Side-chain changes in a nanobody directed against an Fe-S metabolism associated protein

The target was an Fe-S metabolism associated domain-containing protein from Chromatiaceae, possibly represented here by a single domain. Its site was a largely helical surface on which leucine, alanine and phenylalanine formed a hydrophobic patch among acidic side chains.

Target sequence: MTTNDVIDAFELLDDWDARYEFIGDLARQLVPLADEEHRDSNLVPGCNTRTWLTADPEPADPAHIEYRADAETSLVRGLVALLLVPFQHQTPAQVLETDPSDYIAHLGLAEHLSANRRAGMEHFLERVYQLARAQQAANSA

Starting nanobody (VHH) sequence: DVQLVESGGGLVQPGGSLRLSCAASESIDMFPLMAWYRQGPGEQRELVAVILGNGTANYADSVKGRFTISRDNAKNMVYLLMSNLRPEDTAVYYCNRYNTDPWGQGTQVTVSS

Backbone model:
Amino acid sequence: MTTNDVIDAFELLDDWDARYEFIGDLARQLVPLADEEHRDSNLVPGCNTRTWLTADPEPADPAHIEYRADAETSLVRGLVALLLVPFQHQTPAQVLETDPSDYIAHLGLAEHLSANRRAGMEHFLERVYQLARAQQAANSA
Amino acid sequence: DVQLVESGGGLVQPGGSLRLSCAASESIDMFPLMAWYRQGPGEQRELVAVILGNGTANYADSVKGRFTISRDNAKNMVYLLMSNLRPEDTAVYYCNRYNTDPWGQGTQVTVSS
């Protein structure tokens, strides 16, 4: 699943009810967190809906990051799945060079989401970058 | 993991018709998008048609008016009815949950005189 695949799907699905069904399917594709990983240290700060995010080296290719996420609501779980698309399976350096602004703009998320959800989205994206910086620093040590 | 098995491909003359089938290992009721893709020799895999859970379908411009996608949720089947086939429709055809791993083996369609 690429950013272009998601953009193309949103163009085909020209109403938000259909788009939410697609986002729900993206959420079902997330690799689940283990029960013990639903801990406070994995919470994304500043999100009103409890949202967990982890980053680990991919088992088959440890130079790349596997992001895993969960949230208390199916809607927020879908949104975080959507936000992870440009970052998944990238090296830390690639994540840190990735700007999702055009992707987010093409999806119309800023105009569709409440101010609270937009703020939560920004906090989630900052956490994505923080975890990549941590992984990059660990690799250099 | 849902497994998808494509069938119904073959050799057909230009102007001919084929019906491709896709059997799913699980209920497709919970999949809001099901799609057909194709990959010609030396080409990238391209989206041909998509069908939503409510039966709404969309098509690539190259196949509009000639291809019809449908789904039978009771049988866990997705279909692609191809009509007025052209040599450029020659490809391996894949059924998928919208560019999501894993992919099936596909079914070969060859349009040749």

All structures and outcomes were computed, each verdict resting on a prediction of the interface rather than on an assay. Residues are numbered sequentially along each chain, not by an antibody convention.

In the starting complex, the binder's CDR1 placed Pro32 against target Glu21 and Phe22, and Leu33 against target Leu13 and Phe22. In CDR2, Leu52 met target Leu13 and Asn58 met target Leu12. In CDR3, Arg97 formed a salt bridge with target Asp25, Tyr98 covered target Met1, Asp5, Ala9 and Phe22, and Asn99 and Thr100 hydrogen-bonded to target Asp5 and Gln29, respectively. Each variant was built on, and compared with, the best design so far.

(1) The change P32H in CDR1 decreased predicted affinity. Proline had rested against target Glu21 and Phe22, whereas the histidine variant could not be placed with confidence. The larger, polar ring may have lacked room there. The starting design was retained.

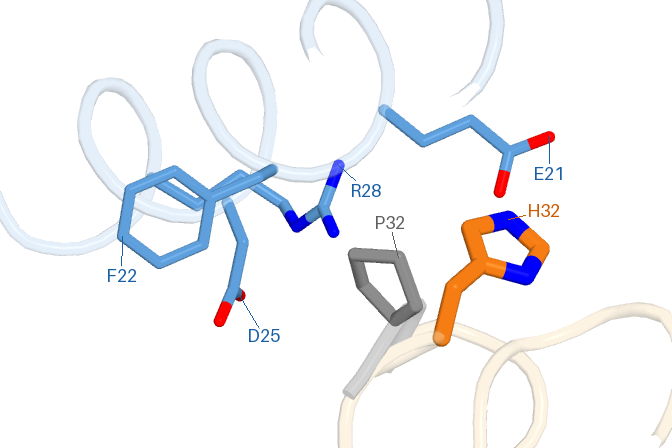
P32H overlaid on the earlier pose near target Glu21, Phe22 and Asp25, with the old side chain in gray, the new one in orange and target residues in blue. Here and below, any dashes link polar atoms that lie close in one sampled model; the text goes by what most predictions agree on, which may be fewer bonds.

(2) Combining P32G with Y98I gave a better predicted binder. Gly32 only grazed target Asp25 and Arg28, while Ile98 kept tyrosine's packing against target Phe22 but gave up its other contacts, including a hydrogen bond to the Asp5 backbone. Binder Arg97 lost its salt bridge, yet binder Leu47, Val50 and Leu52 gained packing against target Leu12, Leu13 and Ala18, respectively. The smaller residues perhaps let the nanobody settle onto the hydrophobic patch, although neither change could be credited alone. Both were carried forward.

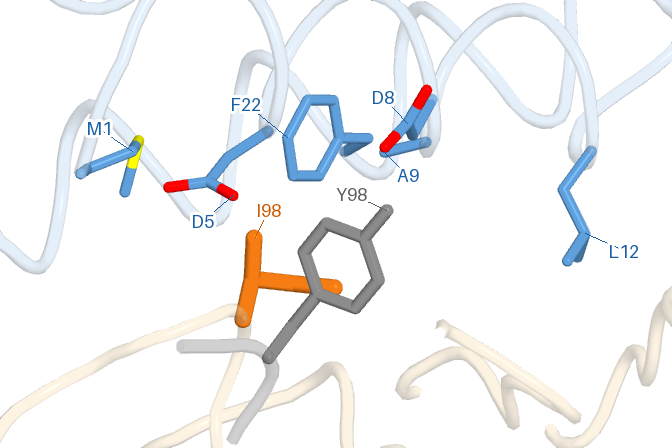
Y98I among target Met1, Asp5, Ala9 and Phe22.

(3) With M30L and F31L in CDR1, predicted affinity stayed about the same. Met30 had lightly brushed target Arg28, and Phe31 both Asp25 and Arg28; neither leucine found a lasting partner. The backbone of binder Gly53 gained a hydrogen bond to target Asp25 without evident benefit. Both side chains appeared peripheral, and the changes were not kept.

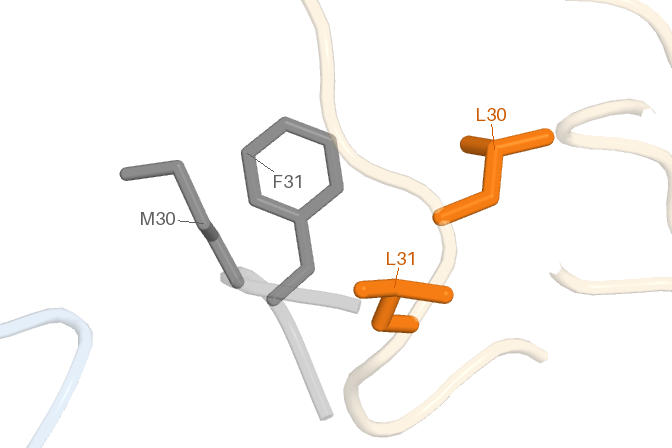
M30L and F31L, with the earlier binder overlaid on the new pose and no target residue near enough to draw.

(4) The pair L33A and I98S produced a far poorer predicted binder and was discarded. Leu33 and Ile98 had both lain against target Phe22, with Leu33 also touching and hydrogen-bonding to target Asp25. No reliable pose emerged for the variant. Removing so much nonpolar surface around the phenylalanine at once was a plausible cause, but the individual contributions were not resolved.

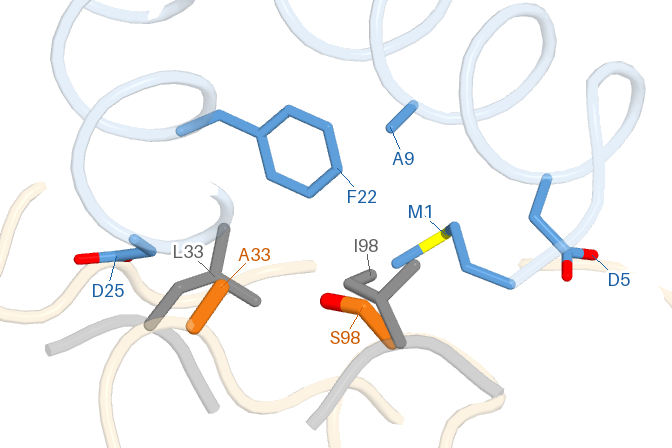
L33A and I98S beside target Ala9, Phe22 and Asp25.

(5) When N58W was joined by T100I, predicted affinity decreased sharply. Asn58 in CDR2 had fitted against target Leu12 and Leu13 and hydrogen-bonded to the Leu12 backbone, whereas Thr100 in CDR3 had scarcely reached target Gln29. The variant's placement was uncertain, so crowding of the leucines by the bulky indole remained a conjecture. Neither change was retained.

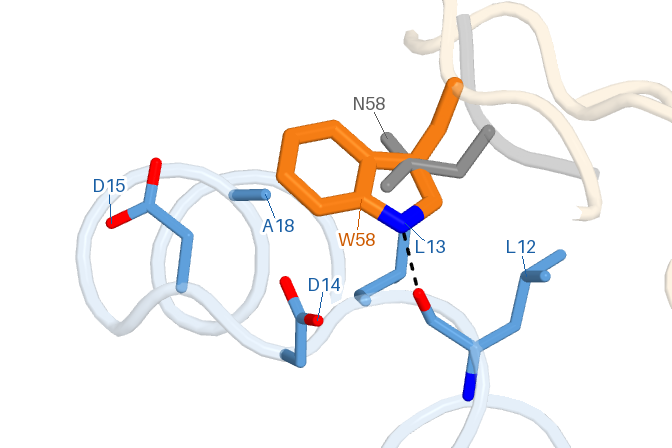
N58W beside target Leu12, Leu13, Asp14 and Asp15.

(6) The single change G32D made the nanobody a much poorer predicted binder. Gly32 had sat at the edge of contact with target Asp25 and Arg28, and no dependable pose was found with aspartate. Added bulk, reduced backbone freedom or repulsion from Asp25 could each have contributed. Glycine stayed.

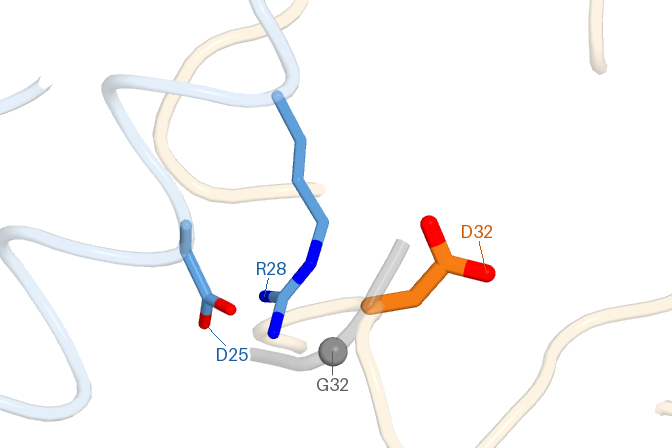
G32D overlaid on the earlier pose near target Asp25 and Arg28.

(7) A variant carrying L33K, V50F, N58S and I98R showed a large decrease in predicted affinity. It put charges where Leu33 and Ile98 had met target Phe22, and altered both Val50 and Asn58, which had lain against target Leu12 and Leu13. The complex could not be modelled confidently. Positive charge may have suited the hydrophobic patch poorly despite the acidic surroundings, but no single change could be blamed, and all were dropped.

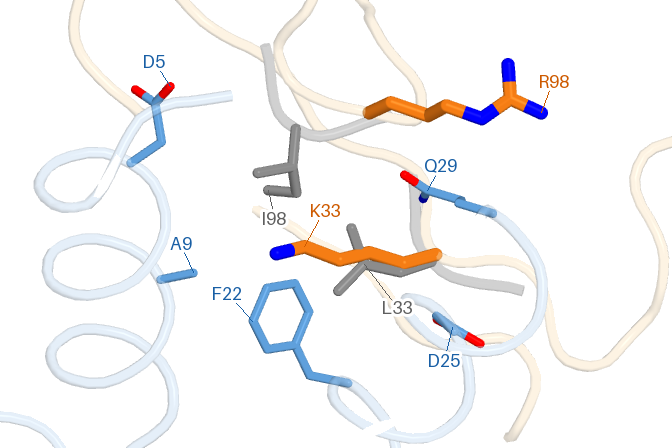
L33K and I98R overlaid on the earlier pose near target Asp5, Phe22 and Asp25.

(8) Introducing V50P and L52P into CDR2 yielded a poorer predicted binder. Val50 had contacted target Leu12 and Leu13, and Leu52 had contacted target Leu13, Ala18 and Glu21; the variant had no well-defined binding mode. Proline restricts the backbone and lacks an amide hydrogen, so the pair may have distorted the strand presenting this surface. Valine and leucine were kept.

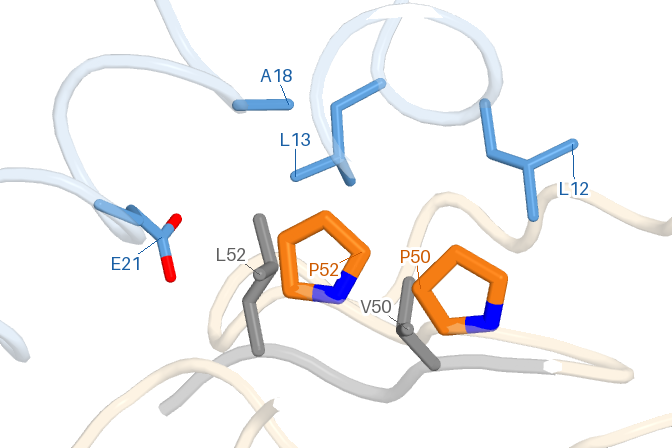
V50P and L52P facing target Leu12, Leu13, Ala18 and Glu21.

(9) Together, F31I, V50A, I98P and T100I greatly decreased predicted affinity and were set aside. Phe31 and Thr100 had made only marginal contact, whereas Val50 had engaged target Leu12 and Leu13, and Ile98 target Phe22. Shortening the valine and putting proline in CDR3 were therefore the likelier causes, although no trustworthy pose was available to support this inference.

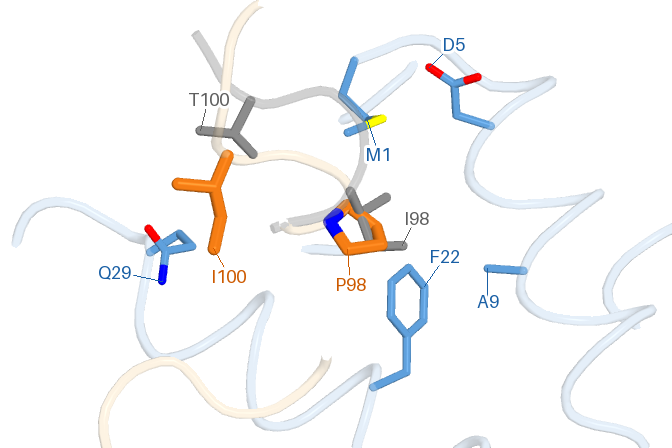
I98P and T100I near target Met1, Asp5, Phe22 and Gln29.

(10) On its own, F31V left predicted affinity essentially unchanged. The phenylalanine's glancing contacts with target Asp25 and Arg28 gave way to no consistent contact, suggesting that the aromatic ring had contributed little. The change was not adopted.

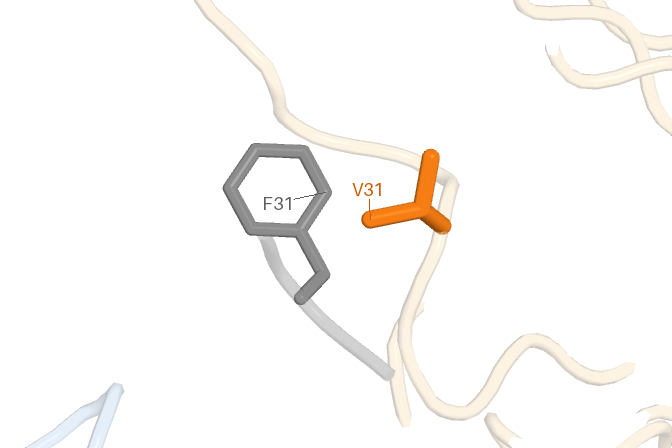
F31V, with the earlier binder overlaid on the new pose and no target residue within drawing distance.

(11) The change N58G gave a far better predicted binder. Glycine surrendered the hydrogen bond to the target Leu12 backbone and only skimmed Leu12 and Leu13. Elsewhere, however, binder Leu52 gained packing against target Phe22, and the backbones of binder Asp29 and Gly53 formed hydrogen bonds to target Arg28 and Asp25, respectively. Removing the side chain apparently allowed a better fit across the site, outweighing the local loss. This variant became the best design so far.

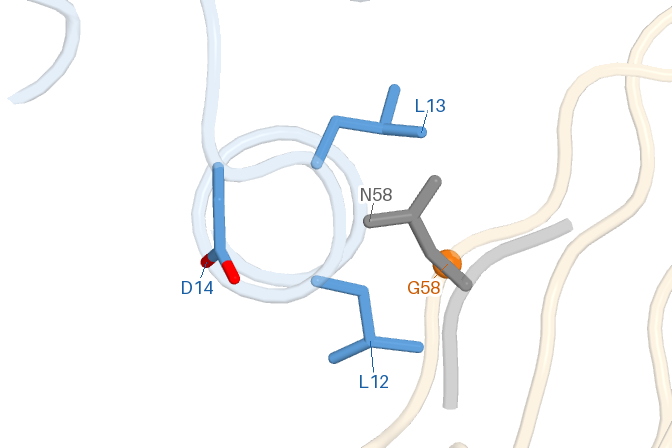
N58G next to target Leu12, Leu13 and Asp14.

(12) With G32E and G58R, predicted affinity decreased steeply. Arg58 lay against target Leu12 and Leu13 and formed salt bridges with Asp14 and Asp15, while Glu32, like glycine, hardly touched target Asp25 and Arg28. Binder Asn99 gained contact with target Met1, but the hydrogen bonds from binder Asp29, Gly53 and Asn99 disappeared. Attractive local contacts thus seemed to come at the expense of the overall fit, though either change could have been responsible. Both glycines were retained.

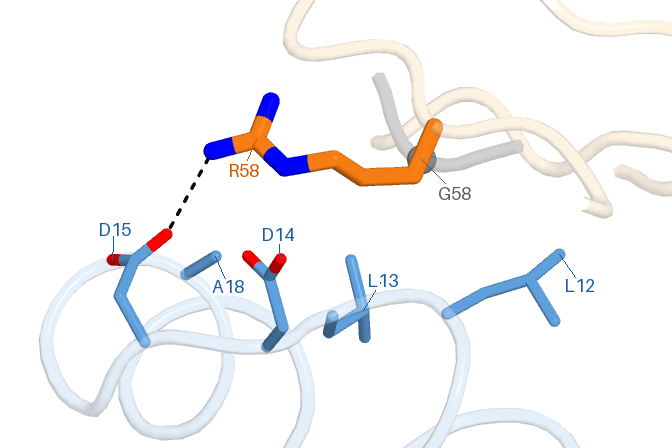
G58R alongside target Leu12, Leu13, Asp14 and Asp15.

(13) Pairing G53S in CDR2 with N99G in CDR3 increased predicted affinity. Ser53 preserved the backbone hydrogen bond to target Asp25 and also bonded to it through its hydroxyl, a good donor for a carboxylate. Gly99 exchanged asparagine's packing and hydrogen bond with target Asp5 for a backbone-to-backbone hydrogen bond with target Met1. These gains presumably outweighed the loss of the backbone hydrogen bonds from binder Asp29 and Leu33. The changes were carried forward together.

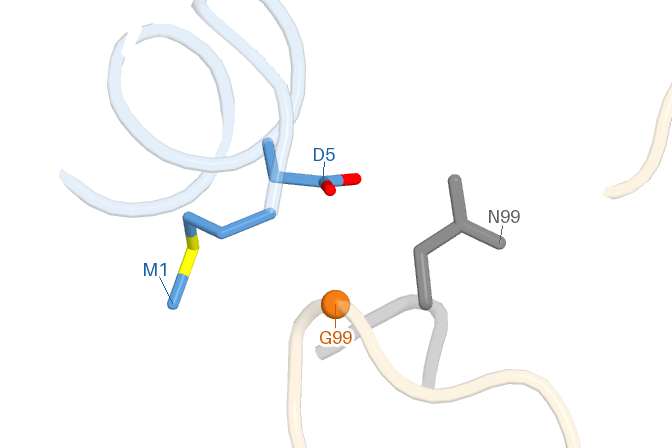
N99G near target Met1 and Asp5.

(14) The combination of M30N, F31L, L33A and T100I was a better predicted binder. Ala33 lost leucine's packing against target Asp25 and Leu26 but still met Phe22, and its backbone regained the hydrogen bond to Asp25. Ile100 rested against target Met1 and Gln29, where threonine had had no stable contact. Asn30 and Leu31 made only slight contacts, and the backbone hydrogen bond from position 31 to target Gln29 was lost. Binder Leu52 and Ile98 recovered packing against target Ala18 and Phe22, respectively. L33A and T100I had earlier appeared in far poorer predicted binders, so the accompanying residues probably mattered. All four changes were kept.

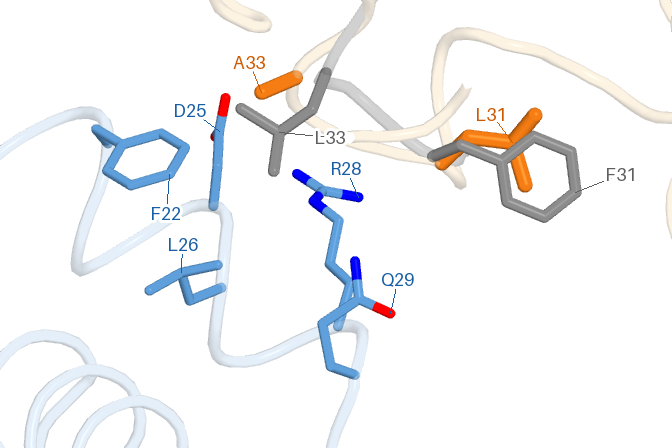
L33A and F31L near target Phe22, Asp25, Arg28 and Gln29.

(15) The changes N30D and I98R strongly decreased predicted affinity and were rejected. Asp30 lost asparagine's faint contact with target Arg28. Arg98 still reached target Phe22, but no longer Met1 or Asp5 as isoleucine had. Binder Gly99 also lost its hydrogen bond to target Met1, while binder Ile100 and Leu52 parted from target Gln29 and Ala18, respectively. A long, charged side chain at a hydrophobic position probably unsettled CDR3, although its effect was not isolated.

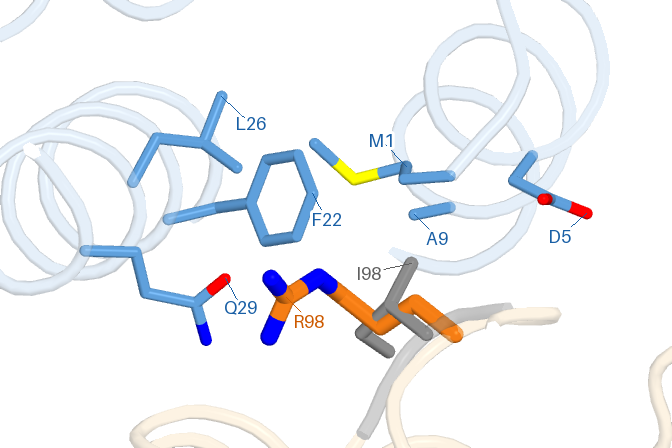
I98R among target Met1, Asp5, Phe22 and Gln29.

The best design overall was variant 14, which carried M30N, F31L, P32G, L33A, G53S, N58G, Y98I, N99G and T100I. It was a far better predicted binder than the starting nanobody, and its interface was modelled with confidence.

Final sequence: DVQLVESGGGLVQPGGSLRLSCAASESIDNLGAMAWYRQGPGEQRELVAVILSNGTAGYADSVKGRFTISRDNAKNMVYLLMSNLRPEDTAVYYCNRIGIDPWGQGTQVTVSS

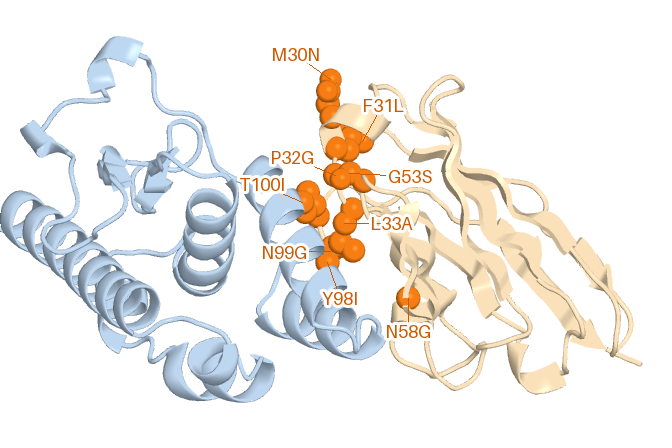
The whole final complex, with the target in pale blue, the binder in pale orange and side chains that differ from the start as orange spheres.

Taken together, the predictions favored aliphatic side chains over the target's hydrophobic patch. Framework Leu47, with Val50 and Leu52 of CDR2, covered the region of target Leu12 and Leu13, while binder Ala33, Leu52 and Ile98 surrounded target Phe22, and binder Ile100 extended the packing to target Met1 and Gln29. Hydrogen bonds came mainly from the binder's backbone, linking Asp29 to target Arg28, Ala33 and Ser53 to target Asp25, and Gly99 to target Met1, with support from the small hydroxyl side chain of Ser53. Glycine was preferred at binder positions 32 and 58, most clearly at 58, whereas positions 30 and 31 tolerated several substitutions.

The predictions disfavored bulky or charged residues in place of those two glycines, prolines at binder positions 50 and 52, and serine, proline or arginine at 98, although most of these were tested only in combination. Despite the acidity of the site, every variant that added lysine or arginine was a far poorer predicted binder. The favored surface was compact and largely nonpolar, with residues small enough to let its backbone approach the target.